Researcher: Which surface of the target does this nanobody cover? The target is a nuclear transport factor 2 family protein from an Acidimicrobiia bacterium, and the sequence may be one domain of it.
Target sequence: MSDEIRTLLARYSDGVCRFDAEQWASTWATNAVWEMGPMTKTGRDEISSSWQGMLARLDGVIHAYLNGWADLDEDTGTGTGRWYVIEHFKRPDEGPMTMYGYYDDEYCREDGQWRFARRALNRIYYGPPDMSGDFTGFAL
Starting nanobody: EVQLVESGGGVVQPGGSLRLSCVASRILVSDTIMAWYRQTPGNQRDWLATILSSGILKYADSVKGRFTVSRDNAKNTVYLQMNSLRPEDTALYYCRDFPYKYWGQGTLVTVSS

Structure prediction before any mutation:
């Protein structure tokens, strides 16, 4: 498995936790696609501006990757992967929230670096940290 | 089982154009990474172009500006538009899905001077 994708995920996650917009945006390919449930953002600029708007409402966030895998083709500079993610966050005057889910990813090499070409978020849990909210069922 | 069927090859003069087709069954071209390769006798297959499910396109340096990959999701088909063809483009052309599990029979392109 490629250490390069684990580093990409780490830089993405670090960008989220430190509110570093430039670092976070650099993890995306120029013409990337970000899918979050019914919402789709296309291109690095739209992705970055949308993300910055979401972060502006947070007092803090923990964003971390769990288990996952990636398959890369170094000759073509493309790949896919799936990574499980946990996110804890808090908005002013609100209780903490937790998301458990996974991303279905595509990667491409751009300017000599692996970047996210597509990320599709699939939420499993979204709710209070005590797990009192609802879980999303899987289609069989 | 997945099947990939290439077509559209033929004989063309230098400077000419051809469009190759790759029809897929039992996978959706919209949900996978699809790529084009070519092979000359006695050589390994060379990567040419890739279309990601996101729509991002990648090209080998040898074909940039001359070849364009695209797809038609309704027909479950990937295309390779080849322009400004040269004799060195003479080869058997294949499409492939990621993780490159299946090969078709290929379609022959001959560029004769």
């Amino acid at each position: 498995m490629s250490d390069e994708i684990r580093t990409l995920l780490a830089r993405y996650s670090d960008g989220v936790c430190r509110f570093d917009a430039e670092q976070w945006a650099s993890t995306w390919a120029t013409n990337a696609v970000w899918e979050m449930g019914p919402m789709t953002k296309t291109g690095r600029d739209e992705i970055s501006s949308s993300w910055q708007g979401m972060l502006a409402r947070l007092d803090g966030v923990i964003h971390a990757y769990l288990n996952g895998w990636a398959d890369l083709d170094e000759d073509t500079g493309t790949g896919t992967g799936r990574w499980y993610v946990i996110e804890h966050f808090k908005r002013p005057d609100e209780g903490p929230m937790t998301m458990y889910g996974y991303y279905d990813d595509e990667y491409c090499r751009e300017d000599g670096q692996w970047r996210f070409a597509r990320r599709a978020l699939n939420r499993i849990y979204y709710g209070p940290p005590d797990m009192s909210g609802d879980f999303t069922g899987f289609a069989l | 089982e997945v099947q990939l069927v290439e077509s559209g090859g033929g004989v063309v003069q230098p400077g000419g154009s051809l469009r190759l087709s790759c029809v897929a069954s039992r996978i959706l071209v919209s949900d996978t990474i699809m790529a084009w390769y070519r092979q000359t006798p006695g050589n390994q297959r060379d990567w040419l172009a890739t279309i990601l499910s996101s729509g991002i396109l990648k090209y080998a340096d040898s074909v940039k500006g001359r070849f364009t990959v695209s797809r038609d999701n309704a027909k479950n088909t990937v295309y390779l538009q080849m322009n400004s063809l040269r004799p060195e483009d003479t080869a058997l052309y294949y499409c492939r899905d990621f993780p490159y599990k299946y090969w078709g029979q290929g379609t022959l392109v001959t560029v004769s001077s």

Modeller: It covers a patch made mostly of β-strands, with some loop at the edge. One side is acidic, with target residues D71, D73 and D75 close to the small residues T76, G77, T78, G79 and T80. The other side holds the target's V33, E106, R109, A117 and R118. Numbering runs sequentially along each chain, so it is not a standard antibody scheme. Everything here is computed, structures and binding effects alike; no laboratory measurement informs it.

Researcher: What does the starting nanobody place there?

Modeller: In CDR1, I33 rests on the target's T80 and E106. In CDR2, L52 covers T78 and E106, S53 hydrogen-bonds to E106, S54 touches V33, I56 covers N31 and A117, and K58 reaches the backbone of R109. In CDR3, F98 lies over D71, G79 and T80, and Y100 over D73. Framework W47 sits against T76.

Researcher: Take two substitutions together, I33N in CDR1 and F98M in CDR3. Would the I33N/F98M mutant hurt the binder's grip on the target?

Modeller: Yes, I33N/F98M is predicted to weaken binding, and by a large margin, so the starting design remains the current lead. I33 and F98 both sit against the target's T80, with I33 also on E106 and F98 on D71 and G79. The model cannot place N33 or M98 reliably, so their new contacts are unknown. Swapping greasy isoleucine for polar asparagine may cost buried contact, but the two substitutions are not separated.

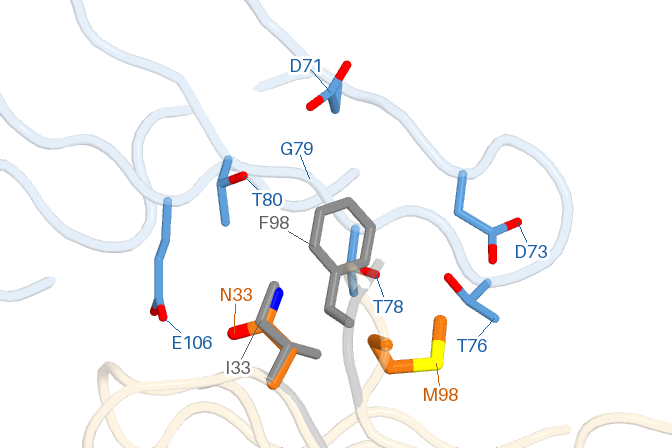
I33N and F98M laid onto the earlier design's pose, with old side chains in gray, new ones in orange and target residues including D71, T80 and E106 in blue. Only one of the repeated predictions is pictured each time, with dashes for its possible hydrogen bonds; the text follows the consensus of the predictions, so the two can differ.

Researcher: S54G trims a CDR2 serine to a bare glycine. Would S54G disrupt binding to the target?

Modeller: No, with S54G binding is predicted to look undisturbed, about level with the current lead, and the substitution is not carried forward. S54 rests on the target's V33 and its backbone hydrogen-bonds to E106. G54 only grazes both residues. The serine side chain probably contributes little here, since losing it changes so little.

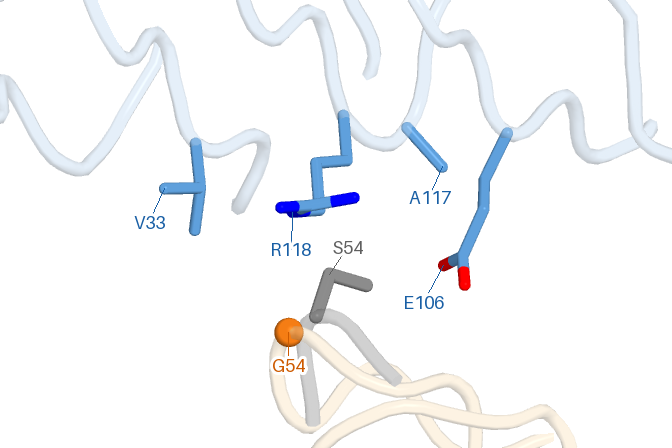
S54G beside target residues V33, E106, A117 and R118.

Researcher: K58R, at the end of CDR2, exchanges one positively charged side chain for another. Is binding to the target enhanced by the K58R mutant?

Modeller: Yes, K58R is predicted to enhance it, and the mutant becomes the current lead. The K58 side chain hydrogen-bonds to the backbone of the target's R109. R58 keeps that bond, adds one to the backbone of T76, and lies against G77. Arginine has more hydrogen-bonding groups than lysine, which likely lets it serve both strands' backbones at once.

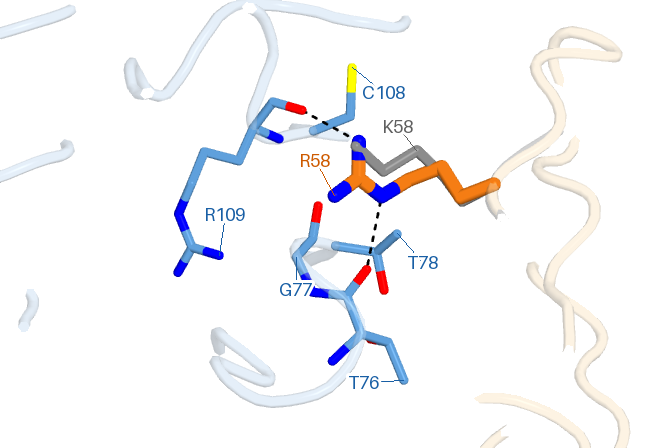
K58R beside target residues T76, G77, T78, C108 and R109.

Researcher: Now two neighbours in CDR3, F98V and P99S, on top of R58. Would the F98V/P99S mutant hurt the binder's grip on the target?

Modeller: No, F98V/P99S is predicted to improve it, and both substitutions join the current lead. F98 covers the target's D71, G79 and T80, whereas the smaller V98 rests on D73. P99 grazes D71; S99 grazes T80. Elsewhere, I33 gains contact with T78, and two salt bridges appear: the binder's R96 with the target's D73, and K101 with D71. A plausible reading is that less bulk lets these basic residues meet the acidic side of the patch. Which substitution matters more is not resolved.

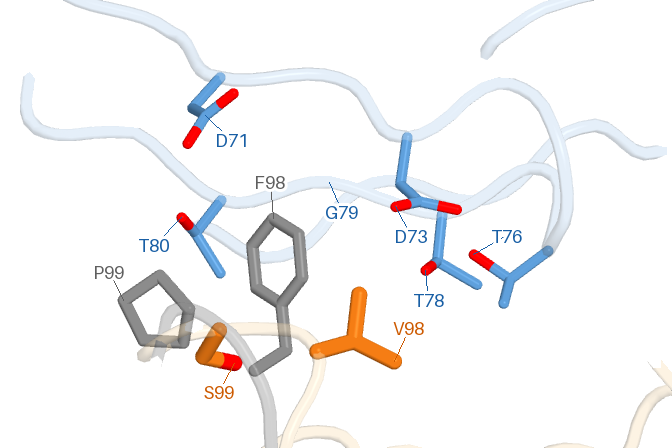
F98V and P99S beside target residues D71, D73, T76, T78, G79 and T80.

Researcher: Back to position 58, with R58N, a shorter and uncharged side chain. Would R58N disrupt binding to the target?

Modeller: Yes, R58N is predicted to disrupt binding, a plain loss, so R58 stays. The arginine's hydrogen bonds to the backbones of the target's T76 and R109 disappear, as does its contact with G77. N58 only brushes C108. Asparagine can hydrogen-bond, but it is probably too short to reach the same partners.

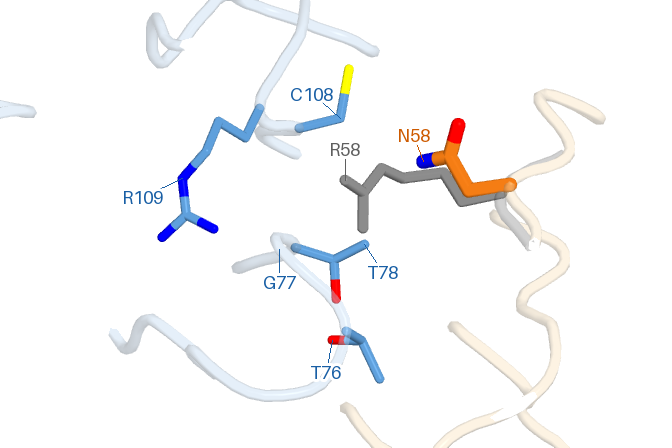
R58N beside target residues T76, G77, T78, C108 and R109.

Researcher: S53T adds a methyl group in CDR2 and keeps the hydroxyl. Is binding to the target enhanced by the S53T mutant?

Modeller: No, with S53T it is predicted to be essentially unaltered, and the current lead keeps S53. S53 hydrogen-bonds to the target's E106 through both backbone and side chain. T53 does the same, extends both kinds of bond to R118, and rests on E106; the backbone of S54 also bonds to E106. The contacts look richer, yet no gain is predicted, and they don't explain why.

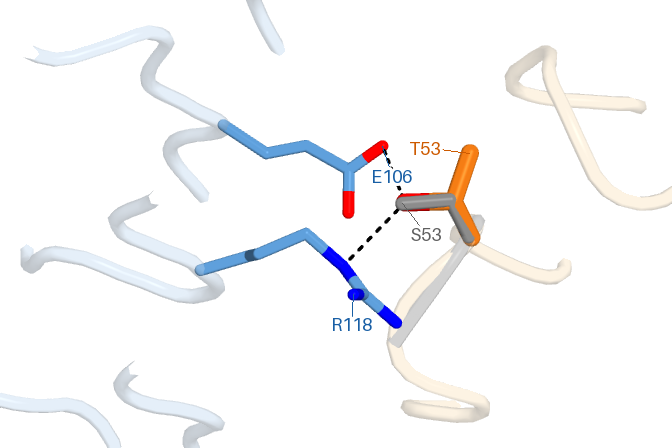
S53T beside target residues E106 and R118.

Researcher: L52K puts a charged side chain where CDR2 has a greasy one. Would the L52K mutant hurt the binder's grip on the target?

Modeller: Yes, L52K is predicted to weaken binding severely, and L52 stays in the current lead. L52 sits against the target's T78 and E106. The model finds no dependable position for K52, so any pairing with E106 can't be assumed. The likely cost is burying a charge where leucine fits comfortably.

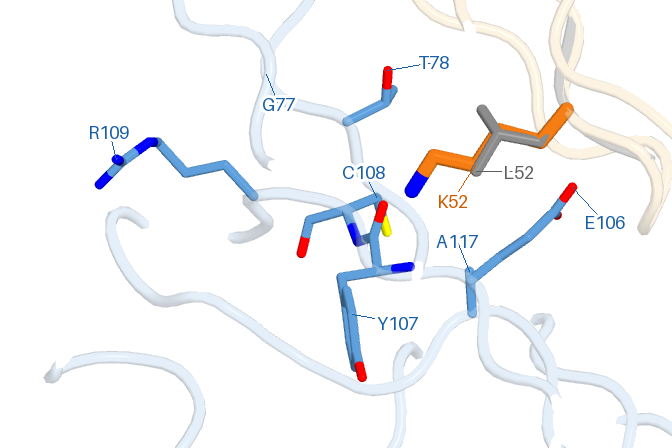
L52K laid onto the earlier design's pose, beside target residues including T78, E106, C108 and A117.

Researcher: T32Y introduces a large aromatic side chain in CDR1. Would T32Y disrupt binding to the target?

Modeller: Yes, T32Y is predicted to disrupt it, a plain loss, so T32 stays. T32 merely grazes the target's E106, and Y32 does no more than that. The added ring finds no new partner on the target. The contacts don't show why binding should fall.

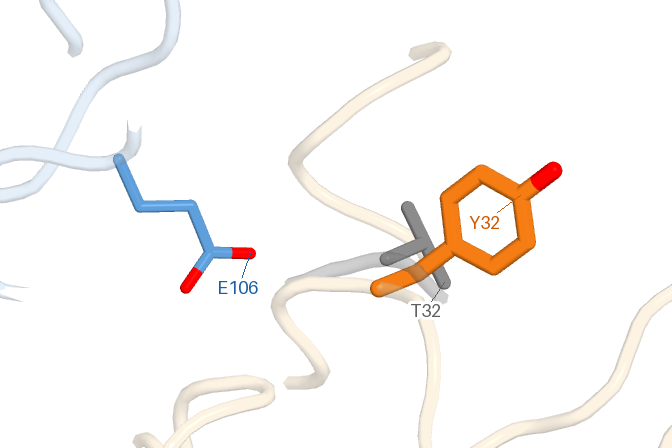
T32Y beside target residue E106.

Researcher: S54F places an aromatic ring at a CDR2 position already tried as glycine. Is binding to the target enhanced by the S54F mutant?

Modeller: No, S54F is predicted to diminish it, and the current lead keeps S54. S54 touches the target's V33. F54 covers V33, E35 and R118, but L52 loses its contact with E106. The bulky ring may shift CDR2 enough to disturb its neighbour, so the extra surface doesn't pay. Bare glycine, by contrast, leaves predicted binding about level.

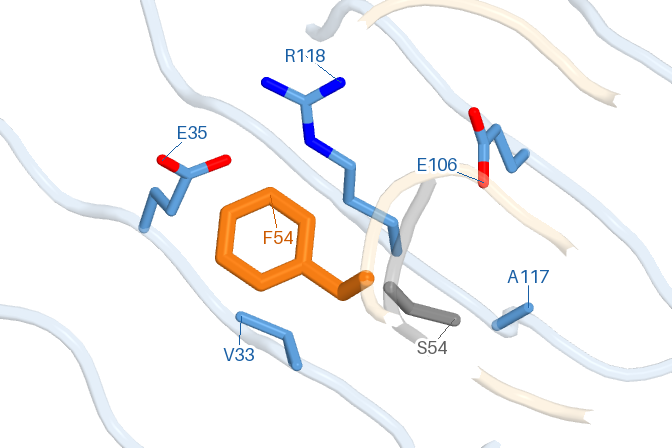
S54F beside target residues V33, E35, E106, A117 and R118.

Researcher: S99R swaps the small CDR3 serine for a long, positively charged side chain. Would the S99R mutant hurt the binder's grip on the target?

Modeller: No, S99R is predicted to improve it, and R99 enters the current lead beside R58 and V98. S99 just grazes the target's T80, while R99 lies firmly against it. The longer side chain probably covers more of the surface. No salt bridge from R99 appears in the model, so the visible gain is contact rather than charge pairing.

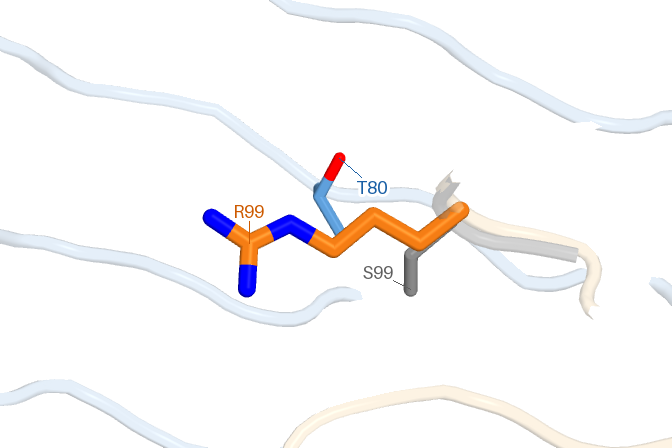
S99R beside target residue T80.

Researcher: S53R brings a similar long, charged side chain to CDR2. Would S53R disrupt binding to the target?

Modeller: Yes, S53R is predicted to disrupt it, a plain loss, and S53 is retained. R53 keeps the backbone hydrogen bond to the target's E106 and rests on E106 and R118, while the backbone of S54 gains a bond to E106. The serine's side-chain bond to E106 is gone, though, and R53 lies close to R118. Two positive charges near each other probably repel. Threonine, which is uncharged, avoids that problem.

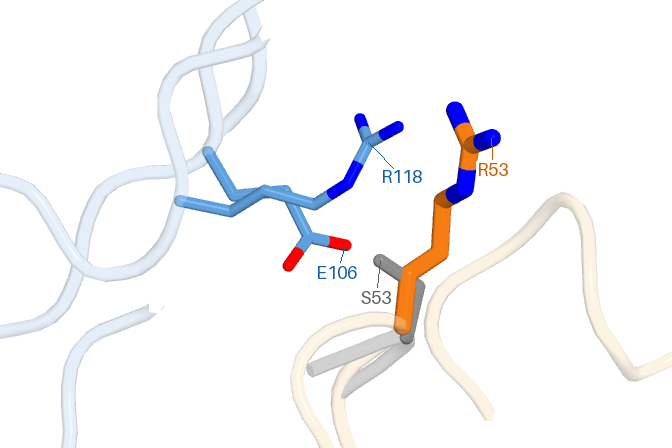
S53R beside target residues E106 and R118.

Researcher: R58H keeps a nitrogen-bearing side chain at position 58 but makes it a shorter ring. Is binding to the target enhanced by the R58H mutant?

Modeller: No, R58H is predicted to diminish it, so R58 stays in the current lead. H58 rests on the target's C108 but loses the hydrogen bonds to the backbones of T76 and R109 and the contact with G77. Framework W47 also loses its contact with D75. As with asparagine, the shorter side chain likely can't span what arginine spans.

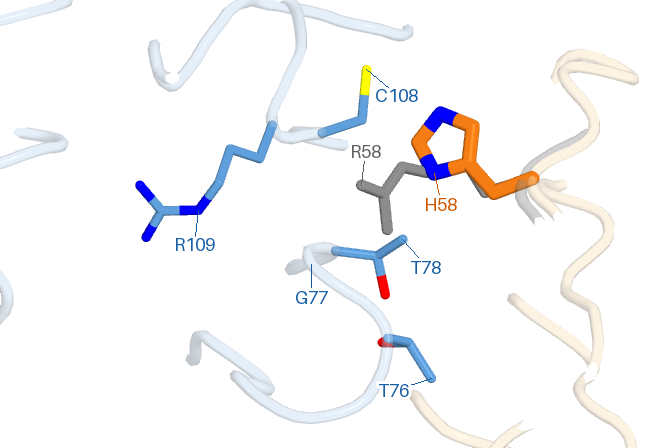
R58H beside target residues T76, G77, T78, C108 and R109.

Researcher: Two adjacent CDR2 serines change together in S53L/S54N. Would the S53L/S54N mutant hurt the binder's grip on the target?

Modeller: Yes, S53L/S54N is predicted to weaken binding by a large margin, and both serines stay. S53 hydrogen-bonds to the target's E106, and S54 touches V33. Neither L53 nor N54 can be placed reliably. Leucine can't replace the serine's side-chain hydrogen bond, which may be part of the loss, but the pair leaves the blame undivided.

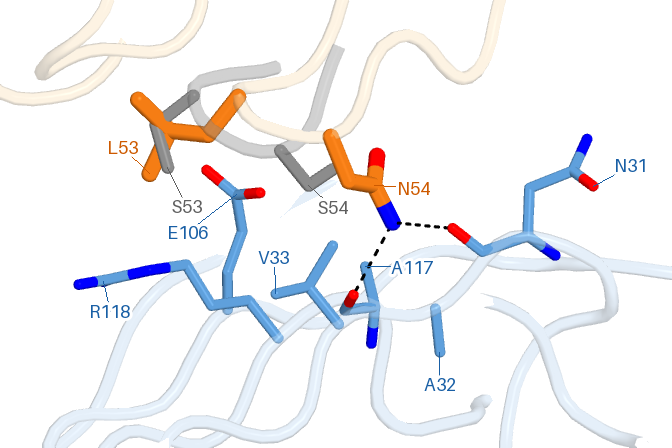
S53L and S54N beside target residues N31, A32, V33, E106, A117 and R118.

Researcher: I33F in CDR1 and I56L in CDR2 both exchange one greasy side chain for another. Would I33F/I56L disrupt binding to the target?

Modeller: Yes, I33F/I56L is predicted to disrupt it badly, and both isoleucines stay. F33 touches the target's T78, G79, T80 and E106, more than I33 does. L56 keeps A117 but loses N31. Around them, S53 loses its backbone hydrogen bond to E106, S54 its contact with V33, and R58 its contact with G77. The larger ring may displace CDR2, though I56L could share the cause.

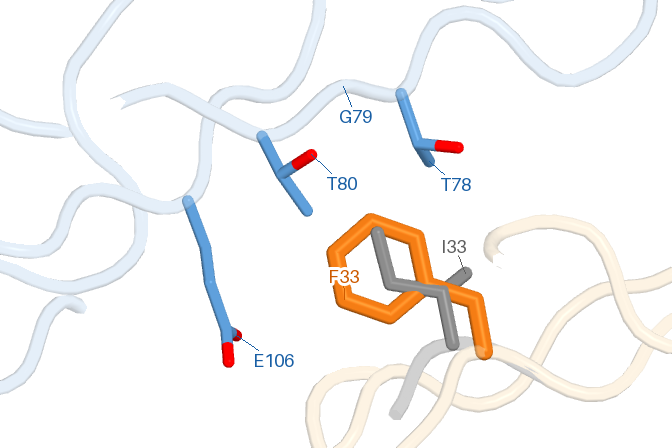
I33F, from the I33F/I56L mutant, beside target residues T78, G79, T80 and E106.

Researcher: T50N and S54N put two asparagines in CDR2. Is binding to the target enhanced by the T50N/S54N mutant?

Modeller: No, T50N/S54N is predicted to diminish it greatly, so T50 and S54 remain. T50 grazes the target's T76 and T78, and S54 touches V33. The model settles on no trustworthy position for either asparagine, so the contacts can't explain the loss or divide it between them.

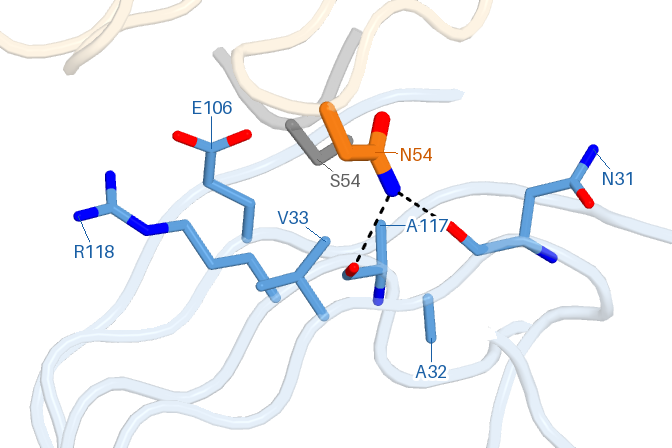
S54N, from the T50N/S54N mutant, beside target residues N31, A32, V33, E106, A117 and R118.

Researcher: T32K tries a positive charge at the CDR1 position earlier given a tyrosine. Would the T32K mutant hurt the binder's grip on the target?

Modeller: Yes, T32K is predicted to weaken binding, a plain loss, and T32 stays. K32 only grazes the target's E106, just as T32 does. The visible change is elsewhere: the binder's K101 loses its salt bridge with the target's D71. That lost charge pair probably contributes, but the contacts don't show how position 32 causes it.

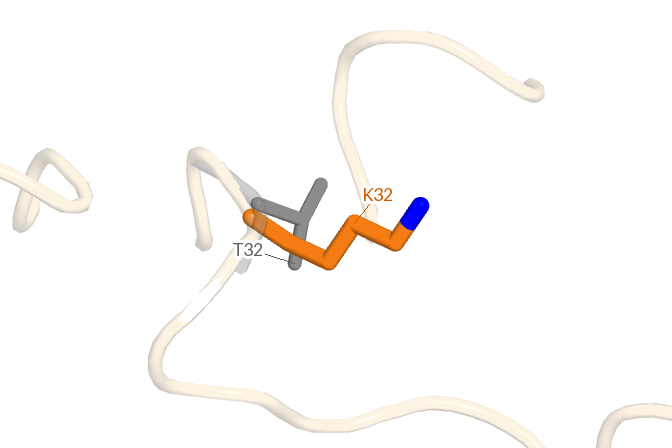
T32K in CDR1, with no target residue close enough to be drawn.

Researcher: Which design is best overall, then?

Modeller: The mutant carrying K58R, F98V and P99R relative to the start, position 99 having passed through serine. It is predicted to bind far better than the starting design, and its modelled interface is confident.
Final design: EVQLVESGGGVVQPGGSLRLSCVASRILVSDTIMAWYRQTPGNQRDWLATILSSGILRYADSVKGRFTVSRDNAKNTVYLQMNSLRPEDTALYYCRDVRYKYWGQGTLVTVSS

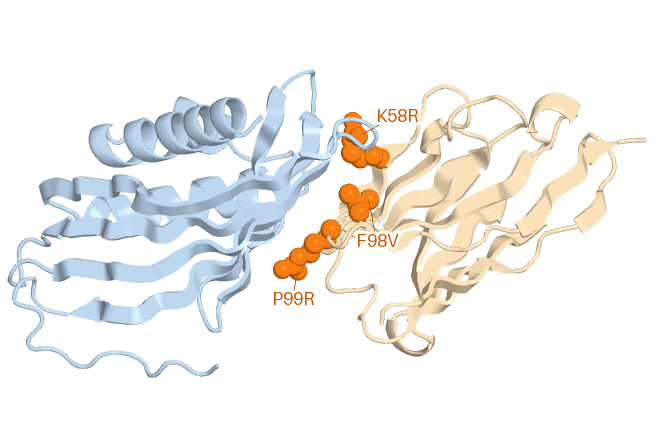
The whole final complex, target in pale blue and binder in pale orange, with the side chains that differ from the start as orange spheres.

Researcher: What does this target want from a binder?

Modeller: The predictions favor a long arginine at position 58, able to hydrogen-bond to the backbones of the target's T76 and R109; lysine is weaker, and asparagine and histidine fall short of the arginine. Facing the acidic side, they favor basic R96 and K101, paired with the target's D73 and D71. Those pairs appear alongside a slimmer V98, although F98V was tried only together with changes elsewhere. At 99, arginine against T80 is favored over serine.

In the centre, greasy L52 suits T78 and E106, and a lysine there is best avoided. I33 and I56 also look worth keeping, with less certainty, because they were changed only in pairs. At 53, a small hydroxyl side chain suits E106: serine and threonine come out level, while arginine crowds R118. At 54, small is enough; glycine matches serine and phenylalanine costs binding, while asparagine appears only in poor pairs. T32 is better left alone, since both tyrosine and lysine lower predicted binding there. The broader lesson is that more contact isn't always better: a bulky side chain can gain surface of its own while its neighbours lose theirs.